Interviewer: The target is the biotin carboxyl carrier protein subunit of acetyl-CoA carboxylase from Gammaproteobacteria, with this sequence: MELDISTHVSGQIWKLEVSEGEMVSKEQIICIVECMKMEIPIVAAESGHLKCWHVSEQDSVIEGQSIGVLVKGV

The starting design is a 91-residue minibinder: SPRFPLRKRRVSRLPDGSIIELRLIEIKGGVYELLFLIRDKNGRRRRIRIIVRFRPDVSIKDVTAEIDENGNFRMFDKDNELLLEMSLLRQ

Co-folded model of the target and the binder:
Amino acid sequence: MELDISTHVSGQIWKLEVSEGEMVSKEQIICIVECMKMEIPIVAAESGHLKCWHVSEQDSVIEGQSIGVLVKGV
Amino acid sequence: SPRFPLRKRRVSRLPDGSIIELRLIEIKGGVYELLFLIRDKNGRRRRIRIIVRFRPDVSIKDVTAEIDENGNFRMFDKDNELLLEMSLLRQ
Repeated sequence: MELDISTHVSGQIWKLEVSEGEMVSKEQIICIVECMKMEIPIVAAESGHLKCWHVSEQDSVIEGQSIGVLVKGV
Repeated sequence: SPRFPLRKRRVSRLPDGSIIELRLIEIKGGVYELLFLIRDKNGRRRRIRIIVRFRPDVSIKDVTAEIDENGNFRMFDKDNELLLEMSLLRQ
């Protein structure tokens, strides 16, 4: 089951903490979005693996934008 | 909409009948969870959870916020500069 990874805020991709294919645990920080004076960690909604990123570090993102795909489970 | 200090808990009632409860939970110094518990105008319940990490020059006690009539959340620093903006009702 594929789950969308999206951002609640506009900003810039500061860090992609996991690589495509990497296993992740529920609540694990997988991405950090930088706003003006704040960092916004994005966590995995479910345990599984990262299928792909749609963005690269330093990319600008807008509120609601899909930034990647998580596959739930092993 | 009136600006409020960003503190432990606040309930906002919007003109469309939506109710938004904001809870602020400190994880560690400078790092907070913002938990929004939303009951929309149709009675549907939603949760939005976001982790925020303030830069060292921002103190939580100086942060103010607002939730406007359309469900937009904003936070501001001591100089009224925007720190964060997000939509609570369009998710």

How does it sit on the target?

Designer: Every structure and binding effect here is inferred by computation, not observed. The binder's strand 4, from I48 to F54, lies along the target's M38 to P41 and also reaches H8 and E27, with binder R53 pairing backbone to backbone with target E39. In the following loop, binder R55 forms a salt bridge with target E34. Binder M75, L83, L84 and M86, from strands 6 and 7, pack around target V9, H8, K37 and M38. In each round, edits are made to the template, the best design so far, and judged against it.

Interviewer: The first round makes I48F and V52I in strand 4. Is this variant predicted to bind the target worse?

Designer: Yes, worse. Binder position 48 still rests against target H8, and 52 against M38 and I40. Both side chains grow without finding new partners, but the contacts don't explain the loss, and neither edit is tested alone. The starting design remains the template.

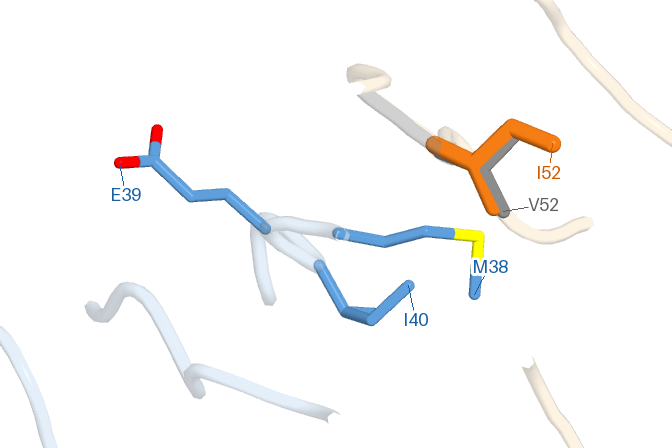
V52I beside target M38, E39 and I40, with the old side chain gray, the new one orange and target residues blue. Each close-up shows one of several predicted models, with close polar atoms joined by dashes; a bond that most other predictions lack is treated as absent in the text.

Interviewer: Does V52I, paired with the loop edit L82I, weaken or strengthen predicted binding?

Designer: Neither; it's steady, so the template stays. I52 keeps valine's contacts with target M38 and I40. Binder position 82 loses a faint touch on target M36, and the R55 salt bridge to target E34 disappears. Isoleucine seems tolerable at 52, which casts suspicion on I48F in the previous round.

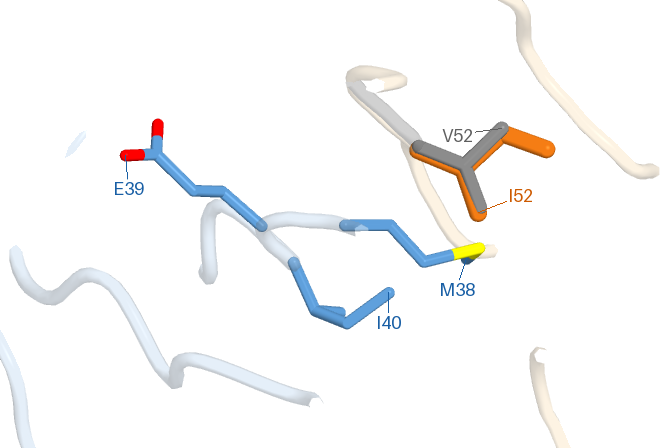
V52I with target M38, E39 and I40.

Interviewer: If R49H and L83M were made, would modelled binding suffer?

Designer: No, it would hold steady. H49, shorter than arginine and mostly uncharged, gives up the salt bridge to target E27. In strand 7, M83 keeps leucine's contact with target M38 but not K37. Those lost contacts appear dispensable, though neither edit is kept.

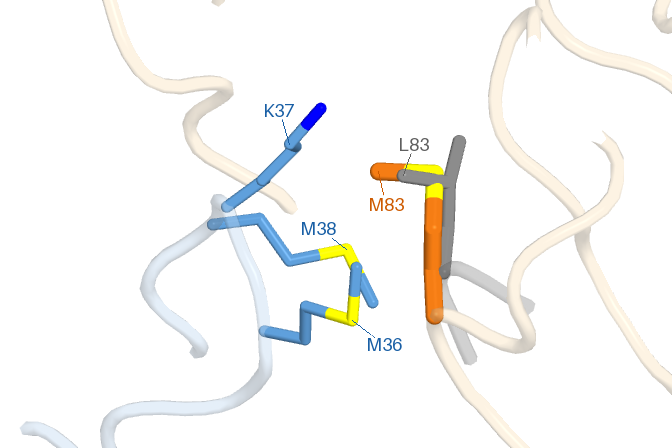
L83M with target M36, K37 and M38.

Interviewer: Is the I51D variant, in strand 4, expected to bind worse?

Designer: Yes, far worse. Binder I51 packs against the ring of target P41, and with aspartate the model can no longer place the binder reliably. A short, charged side chain probably makes a poor cover for that nonpolar ring.

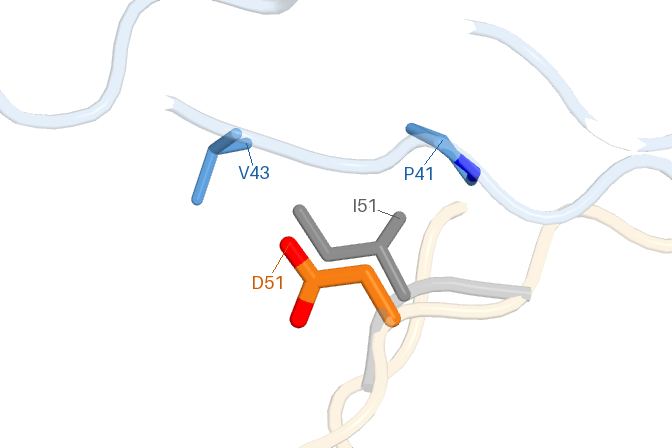
I51D with target P41 and V43.

Interviewer: Does the loop edit D77N weaken or strengthen binding in the predictions?

Designer: Neither, and it isn't carried forward. Asparagine keeps aspartate's shape without its charge, and the salt bridge to target K37 goes, as does the one between binder R55 and target E34. These charge pairs seem to add little, perhaps because water competes for them.

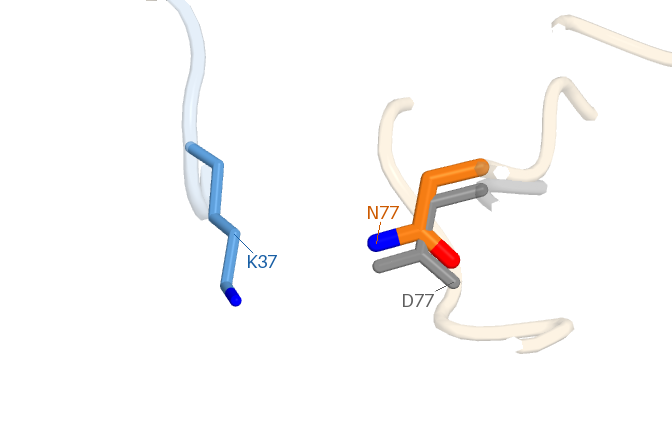
D77N with target K37.

Interviewer: With I50H in strand 4 and V58A in a loop, would predicted binding suffer?

Designer: Yes, badly, and the variant has no dependable position on the target. In the template, binder I50 packs against target I40, while V58 makes no lasting contact. Putting polar histidine against a hydrophobic partner is the likelier cause, but V58A could contribute.

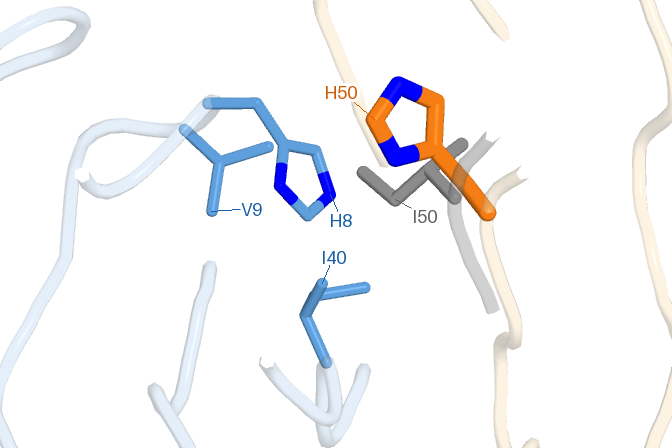
I50H with target H8, V9 and I40.

Interviewer: Is a variant with R53E and S87K going to bind worse in the model?

Designer: Yes, far worse, with its placement left uncertain. Binder R53 pairs with the backbone of target E39 and forms a salt bridge with its side chain, while loop residue S87 hydrogen-bonds through its backbone to target E63. Glutamate at 53 would put like charges together where the strands meet, a plausible cause, though the edits come as a pair.

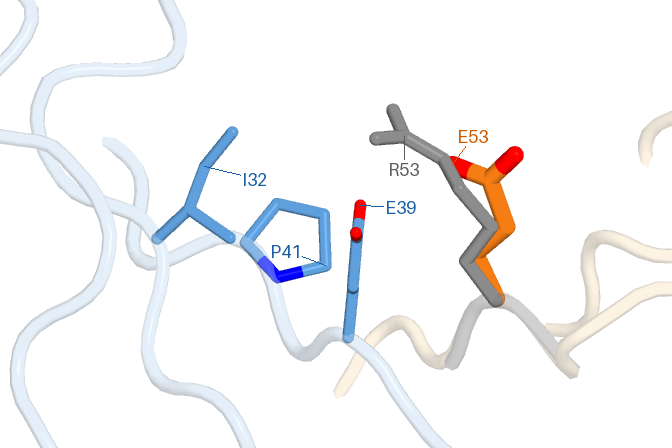
R53E with target I32, E39 and P41.

Interviewer: Does S87K together with L83I weaken or strengthen computed binding?

Designer: It weakens it. K87 keeps the backbone hydrogen bond to target E63 and also packs against that residue. I83, branched closer to the backbone than leucine, holds target K37 but loses M38. Either edit could be responsible. Since lysine at 87 still allows a defined complex here, R53E looks the more disruptive edit of the previous round.

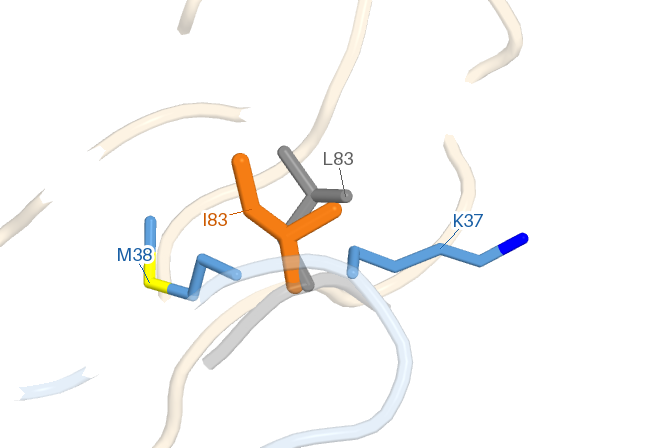
L83I with target K37 and M38.

Interviewer: If V11T in strand 1 and F76M in strand 6 were made, would expected binding suffer?

Designer: No, it would stay about level. Neither binder position has a stable contact with the target before or after, which fits the lack of effect. The template is unchanged.

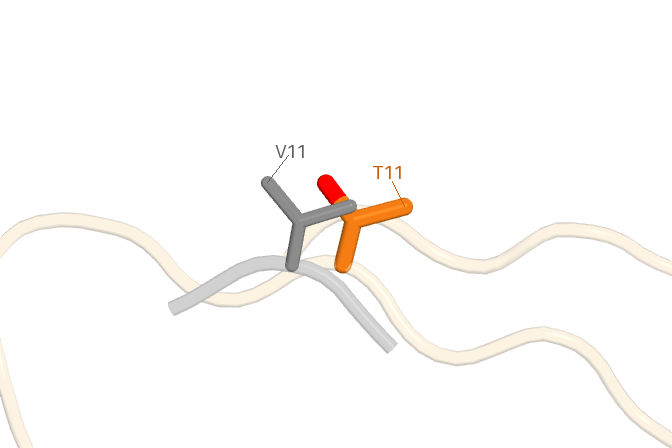
V11T, with no target residue near enough to draw.

Interviewer: Is the V52F variant predicted to bind worse?

Designer: Yes, worse. Binder V52 touches both M38 and I40 of the target, whereas phenylalanine keeps only M38. Isoleucine reaches both, so this spot appears to suit a compact, branched side chain better than a broad ring.

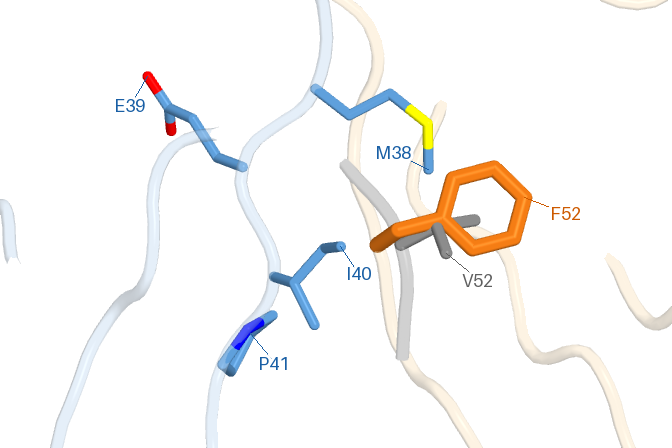
V52F with target M38, E39, I40 and P41.

Interviewer: Do M75W and M86H weaken or strengthen modelled binding?

Designer: They weaken it sharply, leaving no trustworthy arrangement of the complex. Binder M75 normally lies against target M38, and M86 against H8 and V9. Flexible methionines can mold to a surface, whereas tryptophan may be too bulky and histidine too polar. Their effects can't be separated.

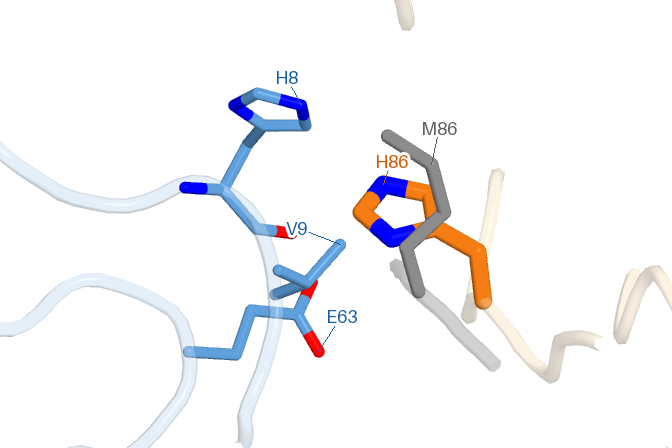
M86H with target H8, V9 and E63.

Interviewer: If R49E were made, would predicted binding suffer?

Designer: Yes, it would. The salt bridge to target E27 is gone, and E49 only grazes target H8. The variant with histidine here loses that bridge too and holds steady, so the likelier problem is placing a negative charge near E27.

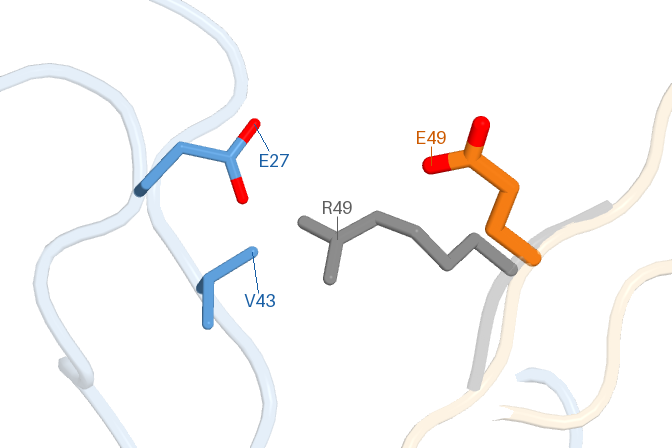
R49E with target E27 and V43.

Interviewer: Is the L88P variant, in the C-terminal loop, expected to bind worse?

Designer: No, better, and it becomes the template. Neither leucine nor proline at 88 has a lasting target contact. However, binder Q91 gains hydrogen bonds to target H8, including its backbone, and to E63. Proline restricts the backbone, so it may steer the tail toward those partners.

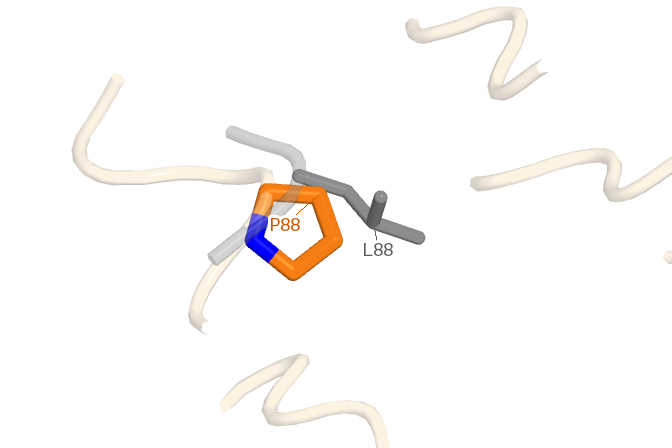
L88P, with no target residue within drawing range.

Interviewer: On that template, does S87N weaken or strengthen predicted binding?

Designer: Neither; it's about the same, so serine stays. Binder position 87 bonds to target E63 through its backbone, which asparagine supplies equally well. Binder Q91 loses its bond to the H8 backbone and its packing against E63, without evident cost.

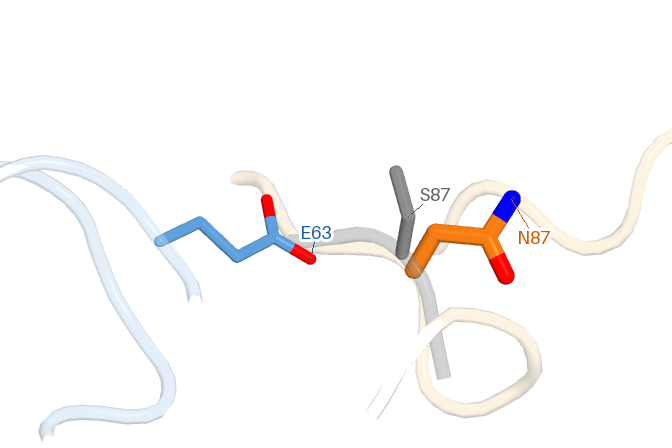
S87N with target E63.

Interviewer: If the loop edits R55Q and S59D were made, would binding suffer in the model?

Designer: No, it would actually improve, and both join the template. By now binder R55 only packs against target K37. Q55 keeps that contact and adds a backbone-to-backbone hydrogen bond with it, while position 59 stays off the target. Binder V58 gains contact with K37, and L84 with M38, although E81 loses a salt bridge to K37 and M86 lets go of target V9. Removing positive charge near that lysine may help the loop settle, but neither edit can take the credit alone.

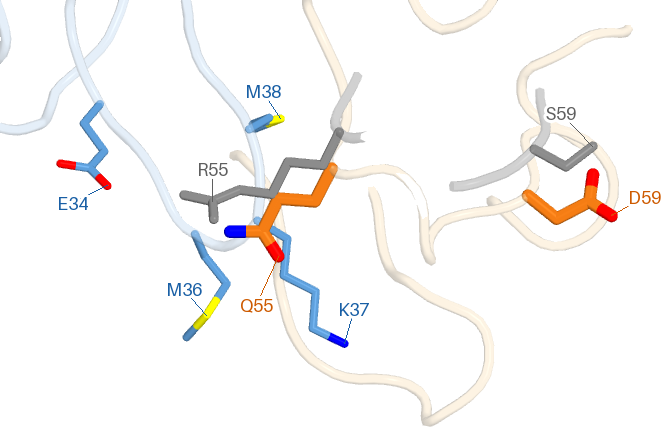
R55Q and S59D with target E34, M36, K37 and M38.

Interviewer: Is the Q55Y variant predicted to bind worse?

Designer: No, better, so tyrosine enters the template. It keeps the backbone bond and packing with target K37, adds packing against M38 and hydrogen-bonds to E34. A nonpolar ring tipped with a hydroxyl seems well matched to a methionine beside a carboxylate. Binder L83 loses its contact with M38 along the way.

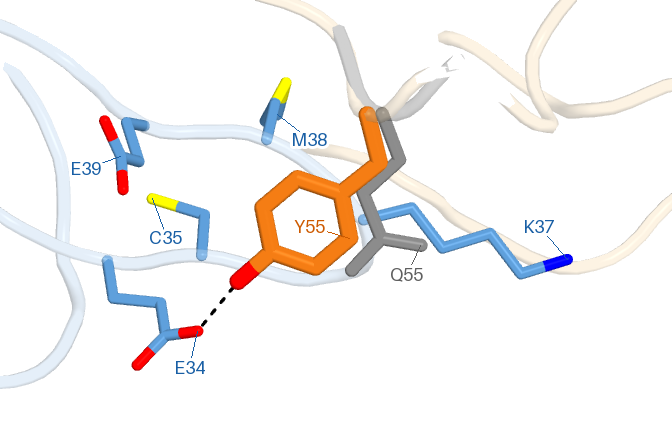
Q55Y with target E34, C35, K37, M38 and E39.

Interviewer: Does Y55H weaken or strengthen expected binding?

Designer: It weakens it, so tyrosine stays. H55 retains the backbone bond and packing with target K37 but loses E34 and M38, the very partners tyrosine brings. A ring alone apparently isn't enough; tyrosine's reach and hydroxyl probably matter.

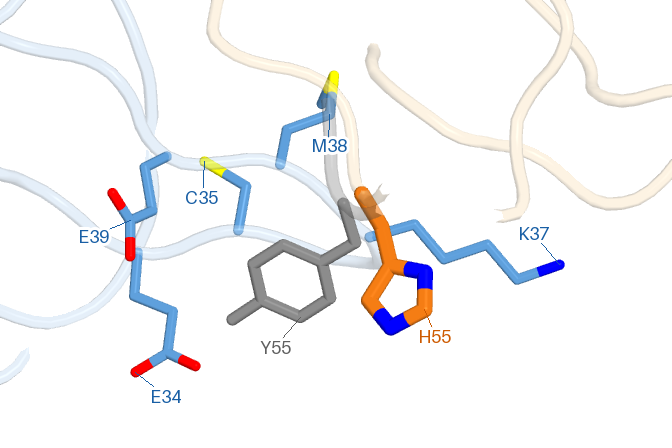
Y55H with target E34, C35, K37, M38 and E39.

Interviewer: Which design comes out best overall?

Designer: The one carrying L88P, S59D and R55Y, reached by way of glutamine. Its interface is confidently modelled, and it is predicted to bind far better than the start. Its sequence is: SPRFPLRKRRVSRLPDGSIIELRLIEIKGGVYELLFLIRDKNGRRRRIRIIVRFYPDVDIKDVTAEIDENGNFRMFDKDNELLLEMSPLRQ

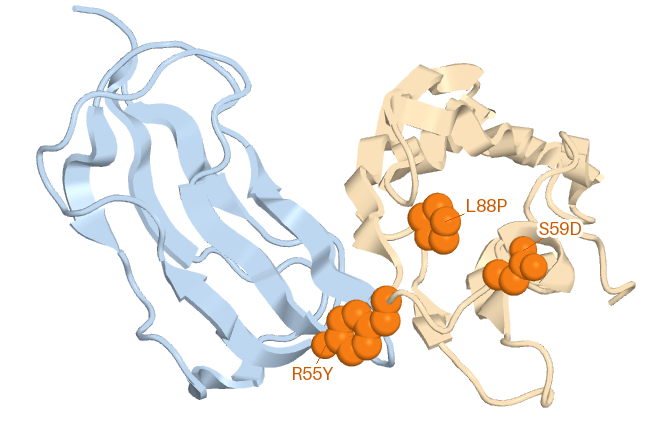
The final complex, with the target pale blue, the binder pale orange and side chains that differ from the start as orange spheres.

Interviewer: What does this target want from a binder?

Designer: The predictions favor a strand paired with target E39 and flanked by well-fitted hydrophobic side chains. That means binder I50 against target H8, V9 and I40, I51 against P41, and valine or isoleucine at 52 against M38 and I40. Binder F54, M75 and L84 also surround M38, with L83 beside M36 and K37. Arginine at 53 complements E39.

At the edges, they favor tyrosine at 55, spanning target E34, K37 and M38, and proline at 88, with binder Q91 reaching target H8 and E63. The salt bridges from binder 49 and 77 seem optional.

They disfavor negative charge at 49 or 51, phenylalanine at 52 and histidine in place of Y55. On the weaker evidence of paired edits, they also argue against glutamate at 53, histidine at 50 or 86, and large rings at 48 or 75.